Mutating a nanobody against a Bacteroidales MmcQ/YjbR family DNA-binding protein

Target sequence: MVIFTESLNIEEVRDYCLAKPFVTEDMPFGDGYVTFRIAGKIFCCLPLARGRIVQLKWNPDEFDDVVETYSYVCQAWHWHKRHMIQFDFDESPIPDSVVQMLIDRSYQYVKGRLTKRQKAELGL

Starting nanobody, numbered sequentially along the chain: QVQLQESGGGLVQAGGSLRLSCAASGNTVSDYSNGWYRQAPGKEREFVAAIVIDGITNYADSVKGRFTISRDNAKNTVYLQMNSLKPEDTAVYYCASDMGEYWGQGTQVTVSS

Predicted starting complex, target first:
């Protein structure tokens, strides 16, 4: 019998992303990077080869607020400045509700920026 | 508005080399991840190579050791050096920026035996 902790892990983050409407999963860099998209637009990336890190697309106008509010949130590696945030489960415990809220905000931000055509194709 | 334009494709014999270029406008290539993908007739588009902002590269297993991705920030251009080409490398090659959020029109590479 495997006993799971109550904290989210990388597989639970993957499952949470995939449970959202219209989400697809792909590996655009080959090894070790999993991305989650809506209508081809990324909202979440898991750089699995680098550790237990979640990277989320973010409204750059809200970047300073989120990094000031949550000490474990910072600029995502390898991404355009202020357009992605990240957190690392190995550096800090993070409440499950905060993880889910950050993913939700990322998803809603990207969904809200879809074109009229993309929204219509998804029934939005 | 980000625009990507591939060039450098053509016909080459097996064992030969080509260098593909992806000229970018509307962005700075060092500020984004960049990648190359390819699509052979009747097949799905597949990953070839990527270079991220910090210069870390990643390659599909089928091209490792033969292909090299690089960029020239002064020319705002990403390159794919393709060596030891095989007929299986025949495809339309696409450059992409920001993990596939922006795409070029593609350039044909044909490798004859």
């Amino acid at each position: 019998m495997v006993i799971f902790t109550e904290s989210l892990n990388i597989e639970e983050v993957r499952d949470y992303c995939l449970a959202k409407p219209f989400v697809t999963e792909d590996m655009p860099f080959g090894d070790g990077y999993v991305t989650f998209r809506i209508a081809g637009k990324i909202f979440c990336c898991l750089p699995l080869a680098r550790g237990r890190i979640v990277q989320l697309k973010w409204n750059p106008d809200e970047f300073d607020d989120v990094v000031e509010t949550y000490s474990y949130v910072c600029q995502a590696w390898h991404w355009h400045k202020r357009h992605m945030i990240q957190f690392d489960f190995d550096e800090s415990p993070i409440p499950d509700s905060v993880v889910q809220m950050l993913i939700d905000r990322s998803y809603q931000y990207v969904k809200g920026r879809l074109t009229k055509r993309q929204k219509a194709e998804l029934g939005l | 508005q980000v625009q990507l334009q591939e060039s450098g494709g053509g016909l080459v014999q097996a064992g030969g080399s080509l260098r593909l270029s992806c000229a970018a406008s509307g962005n700075t290539v060092s500020d984004y991840s960049n990648g190359w993908y390819r699509q052979a007739p009747g097949k799905e588009r597949e990953f070839v190579a990527a270079i991220v902002i910090d210069g870390i590269t990643n390659y599909a297993d089928s091209v490792k050791g033969r292909f090299t991705i690089s960029r020239d920030n002064a020319k705002n251009t990403v390159y794919l050096q393709m060596n030891s080409l095989k007929p299986e490398d025949t495809a339309v090659y696409y450059c992409a920026s920001d993990m596939g959020e922006y795409w070029g029109q593609g350039t044909q590479v044909t490798v004859s035996s």

All structures and binding effects here were computed, so experiments might show something different.

1. The first round tried Gly100Arg in CDR3, where the glycine only grazed target Arg37. The prediction came out about level, and the starting design remained the incumbent. The arginine formed a salt bridge with target Asp26 and touched Pro28, but sat near the like charge of Arg37. That repulsion, along with losses elsewhere that included binder Asp98's salt bridge to target Lys57, may have cancelled the gain.

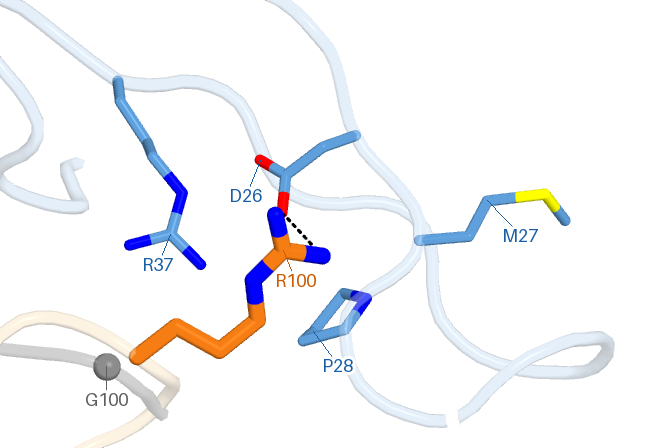
Gly100Arg, with the old residue in gray, the new one in orange, and target Asp26, Pro28 and Arg37 in blue. In every panel, a dashed line is a polar contact in that particular model; the description keeps to bonds found in a majority of the models.

2. Ile53Asn changed a CDR2 residue that lay against target His78 and Trp79. The variant was predicted to bind better and became the incumbent. Asparagine kept both contacts and added a hydrogen bond to the Trp79 backbone. A compact amide probably suited this loop because it could engage a polar backbone group, which isoleucine's hydrocarbon side chain could not.

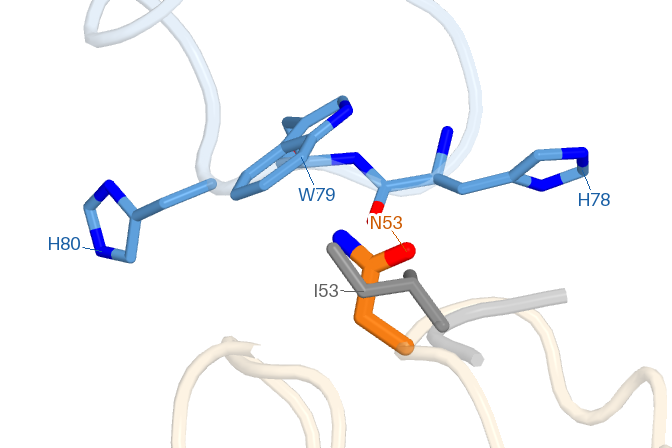
Ile53Asn beside target His78, Trp79 and His80.

3. Val52Ala shortened the neighboring CDR2 side chain, which touched target Phe29 and His78. It came out behind in the prediction, so valine stayed. Alanine still reached His78 but lost Phe29, suggesting that hydrophobic contact with that ring mattered.

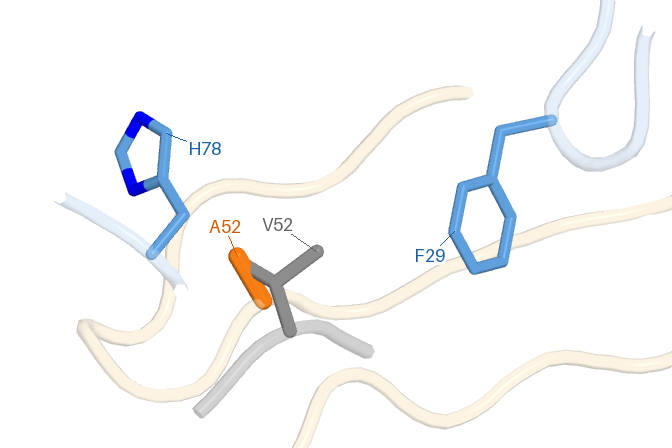
Val52Ala with target Phe29 and His78.

4. Asn53His replaced the asparagine that touched target His78 and Trp79 and hydrogen-bonded to the Trp79 backbone. Predicted binding was worse, and the mutation was dropped. Histidine touched both residues and hydrogen-bonded to the backbone of each, so the contacts alone did not explain the result.

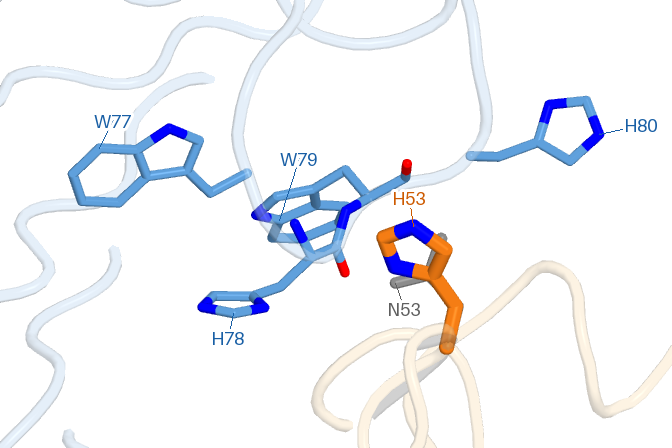
Asn53His alongside the target stretch from Trp77 to His80.

5. Met99Lys altered a CDR3 residue nestled among target Pro28, Phe29, Tyr33, Ile42 and Trp79, with its backbone hydrogen-bonded to target Arg37. This variant fell far behind the incumbent in the prediction and was discarded. It could not be placed reliably on the target, leaving its contacts unknown. The likely problem was the cost of burying a charge in such nonpolar surroundings.

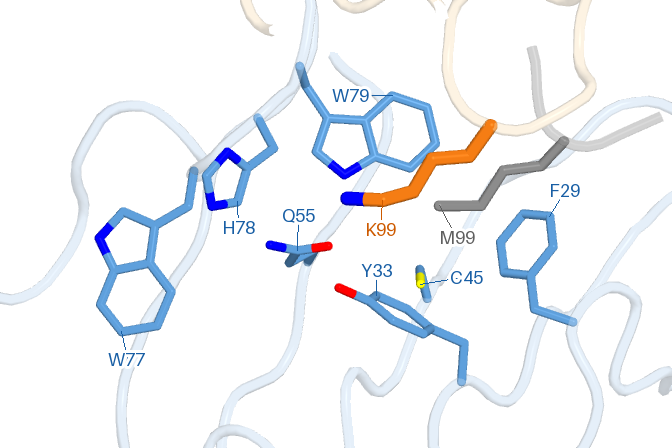
Met99Lys with target residues including Phe29, Tyr33 and Trp79.

6. Glu101Met removed a CDR3 carboxylate. The glutamate had rested against target Lys41 and Ile42, hydrogen-bonded to the Ile42 backbone and formed a salt bridge with target Lys57. The mutant was predicted to bind far worse, and glutamate was retained. No dependable bound arrangement emerged, plausibly because methionine, although similar in length, could replace neither polar interaction.

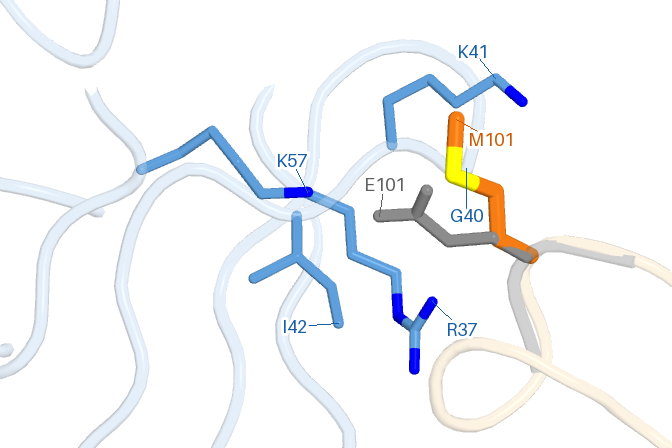
Glu101Met laid onto the earlier design's pose, near target Lys41, Ile42 and Lys57.

7. Back in CDR2, Asn58Ile replaced a residue that only brushed target Phe29. It came out ahead in the prediction and was carried forward. Isoleucine settled against target Phe29 and Tyr33, while binder framework residue Tyr37 gained contact with target Pro28. A branched hydrocarbon was probably a better partner for those aromatic rings than a polar amide.

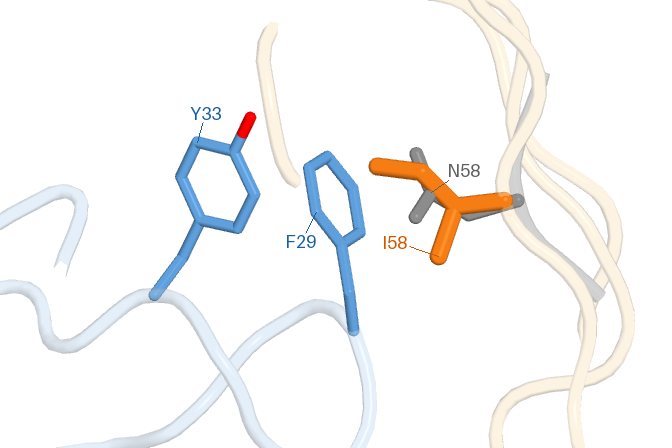
Asn58Ile next to target Phe29 and Tyr33.

8. Val52Phe enlarged the binder side chain that met target Phe29 and His78. This design was predicted to bind better and took over as incumbent. Phenylalanine held both contacts and also reached target Tyr33. Together with the alanine result, this suggested that the site rewarded a side chain large enough to cover more of the aromatic patch.

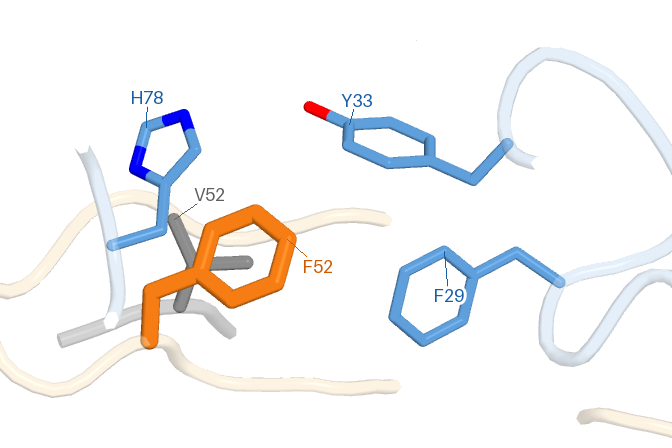
Val52Phe with target Phe29, Tyr33 and His78.

9. Ile56Leu moved the branch point of a CDR2 side chain in marginal contact with target Arg50 and His78. Predicted binding was essentially unchanged, and the incumbent stood. Leucine skimmed the same residues just as lightly, so the difference in shape probably had little to act on.

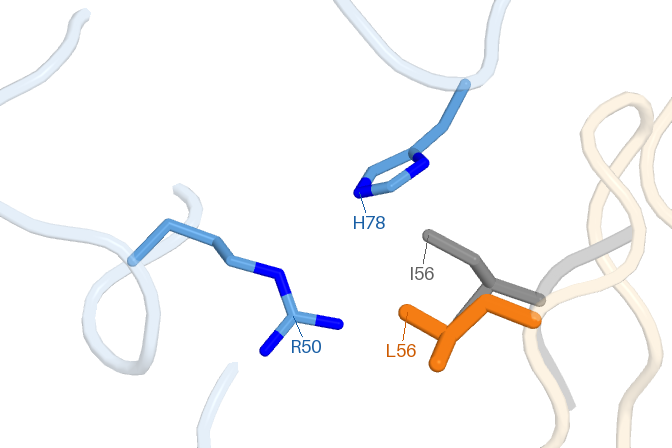
Ile56Leu near target Arg50 and His78.

10. This round tried Asn53His with binder Phe52 and Ile58 now in place. The asparagine still touched target His78 and Trp79 and bonded to the latter's backbone. The variant came out behind in the prediction again and was not kept. Histidine preserved those interactions and reached target His80. Binder Asp31 and Tyr102 gained hydrogen bonds to target His80 and Lys41, respectively, while binder Tyr32 lost His80. The contacts gave no clear explanation, though the bulkier ring may have fitted the loop less comfortably.

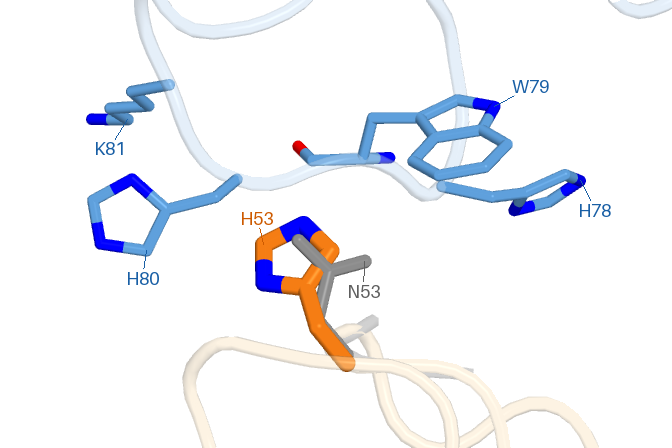
Asn53His with target His78, Trp79, His80 and Lys81.

11. Asp31Glu and Met99His were made together. In CDR1, Asp31 touched target His80, while binder Met99 contacted target Pro28, Phe29 and Trp79 and bonded through its backbone to Arg37. The pair was predicted to bind far worse, and both were dropped. Glu31 kept its contact and added a hydrogen bond to His80, while His99 traded Pro28 for target Ile42 and kept the rest. A polar ring at that nonpolar site was a plausible cause, but neither mutation was tested alone.

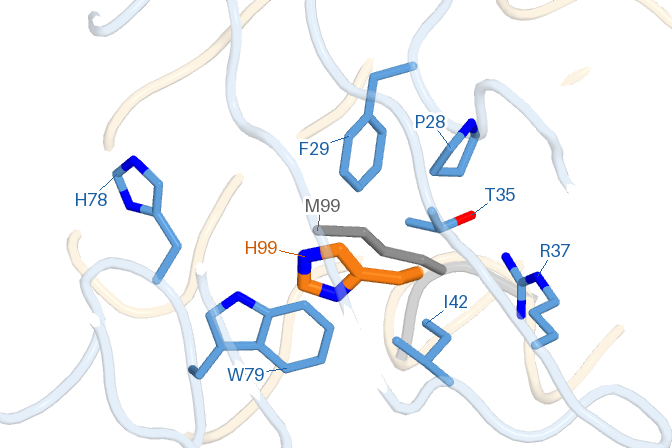
Met99His among target Pro28, Phe29, Arg37, Ile42 and Trp79.

12. Glu101Phe put an aromatic ring in place of the glutamate that touched target Lys41, bonded to the Ile42 backbone and paired with Lys57. The prediction put it far behind, leaving the incumbent in place. Phenylalanine lay against target Gly40 and Lys41 without the salt bridge or hydrogen bond, and contacts around target His78 and His80 also shifted. As with methionine, losing the carboxylate was the likely cost.

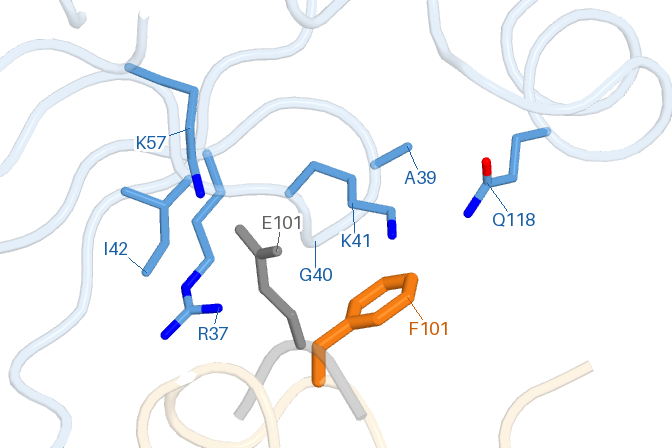
Glu101Phe beside target Gly40, Lys41, Ile42 and Lys57.

13. Ile58Thr put a smaller, more polar side chain where the binder's isoleucine leaned on target Phe29. It was predicted to bind worse and was set aside. Threonine made no lasting contact with the target, although binder Asp98 picked up target Trp79. Like the original asparagine, it probably offered Phe29 too little nonpolar surface.

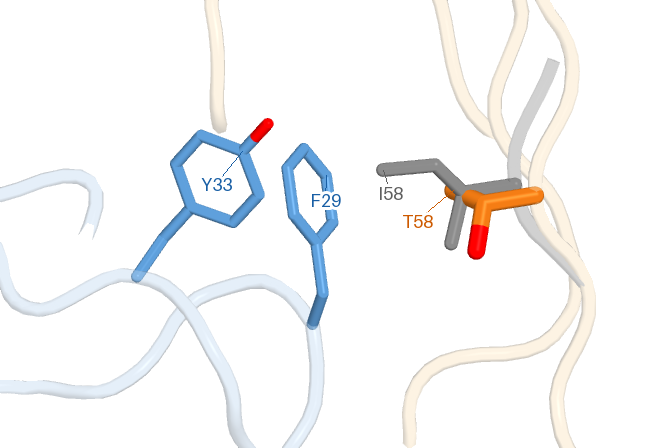
Ile58Thr with target Phe29 and Tyr33.

14. Met99Ile exchanged one hydrophobic residue for another at the binder position touching target Pro28, Phe29 and Trp79. It came out behind in the prediction, so methionine stayed. Isoleucine kept those contacts and the backbone hydrogen bond to target Arg37, and added target Ile42. The contacts did not account for the loss, but methionine's flexible, unbranched chain may have fitted the space better.

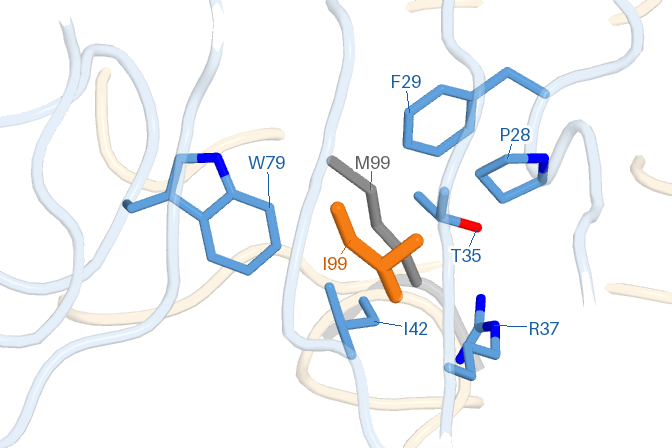
Met99Ile among target Pro28, Phe29, Arg37, Ile42 and Trp79.

15. Asp54Thr and Asp98Asn each removed a negative charge from the binder. Asp54 in CDR2 hydrogen-bonded to target His78, while Asp98 in CDR3 only skimmed target Ile42 and Trp79. The double mutant was predicted to bind better and became the incumbent. Thr54 kept the hydrogen bond and added close contact with His78, Asn98 remained peripheral, and the backbone of binder Glu101 gained a hydrogen bond to target Lys41. Either new interaction could have helped, and the credit could not be divided between the mutations.

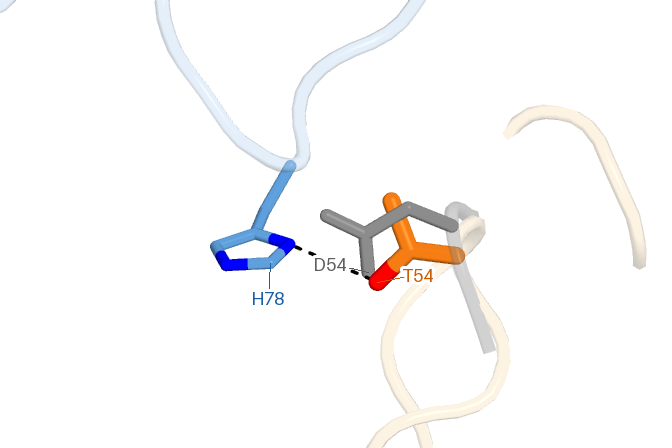
Asp54Thr next to target His78.

16. Asn98Tyr placed a large ring where the binder's asparagine made only glancing contact with target Ile42 and Trp79. It came out behind in the prediction and was not adopted. Tyrosine reached target Lys57 and Trp79, and binder Met99 regained target Ile42, but binder Glu101 lost its backbone hydrogen bond to target Lys41. The added bulk may have disturbed the polar network around that glutamate.

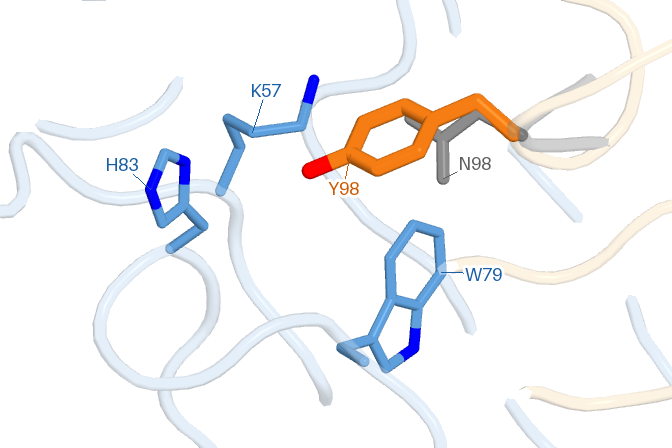
Asn98Tyr with target Lys57, Trp79 and His83.

The best design overall came from round 15 and carried Val52Phe, Ile53Asn, Asp54Thr, Asn58Ile and Asp98Asn. It was predicted to bind far better than the starting nanobody, with a confidently modelled interface.

Final sequence: QVQLQESGGGLVQAGGSLRLSCAASGNTVSDYSNGWYRQAPGKEREFVAAIFNTGITIYADSVKGRFTISRDNAKNTVYLQMNSLKPEDTAVYYCASNMGEYWGQGTQVTVSS

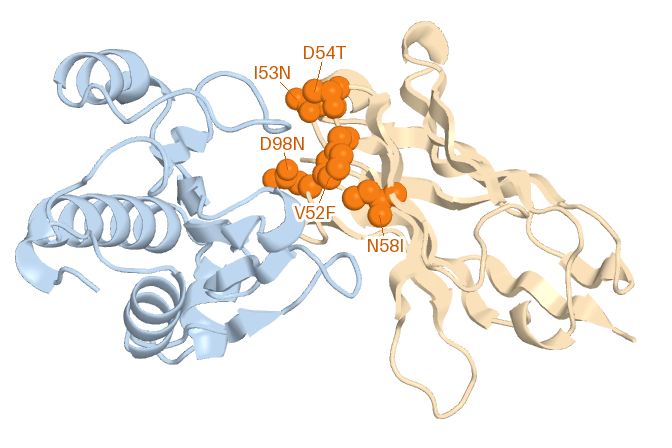
The whole final complex, with the target in pale blue, the binder in pale orange and side chains that differ from the start as orange spheres.

For this target, the predictions favored hydrophobic coverage of Phe29 and its neighbors. On the binder, that meant a large aromatic at 52, isoleucine at 58 and a flexible methionine at 99, supported by Tyr37, Phe47 and Ala50. Along the target loop from His78 to His80, they favored compact hydrogen-bonding side chains: asparagine at binder position 53 and possibly threonine at 54, which was tested only together with asparagine at 98. They also strongly favored keeping binder Glu101 to engage target Lys57 and the Ile42 backbone.

The binder changes they disfavored were shrinking 52, small polar residues at 58, histidine at 53, tyrosine at 98, charge or branching at 99, and hydrophobic replacements at 101. Extra contacts alone were a poor guide, since several variants touched more of the target and were still predicted to bind worse.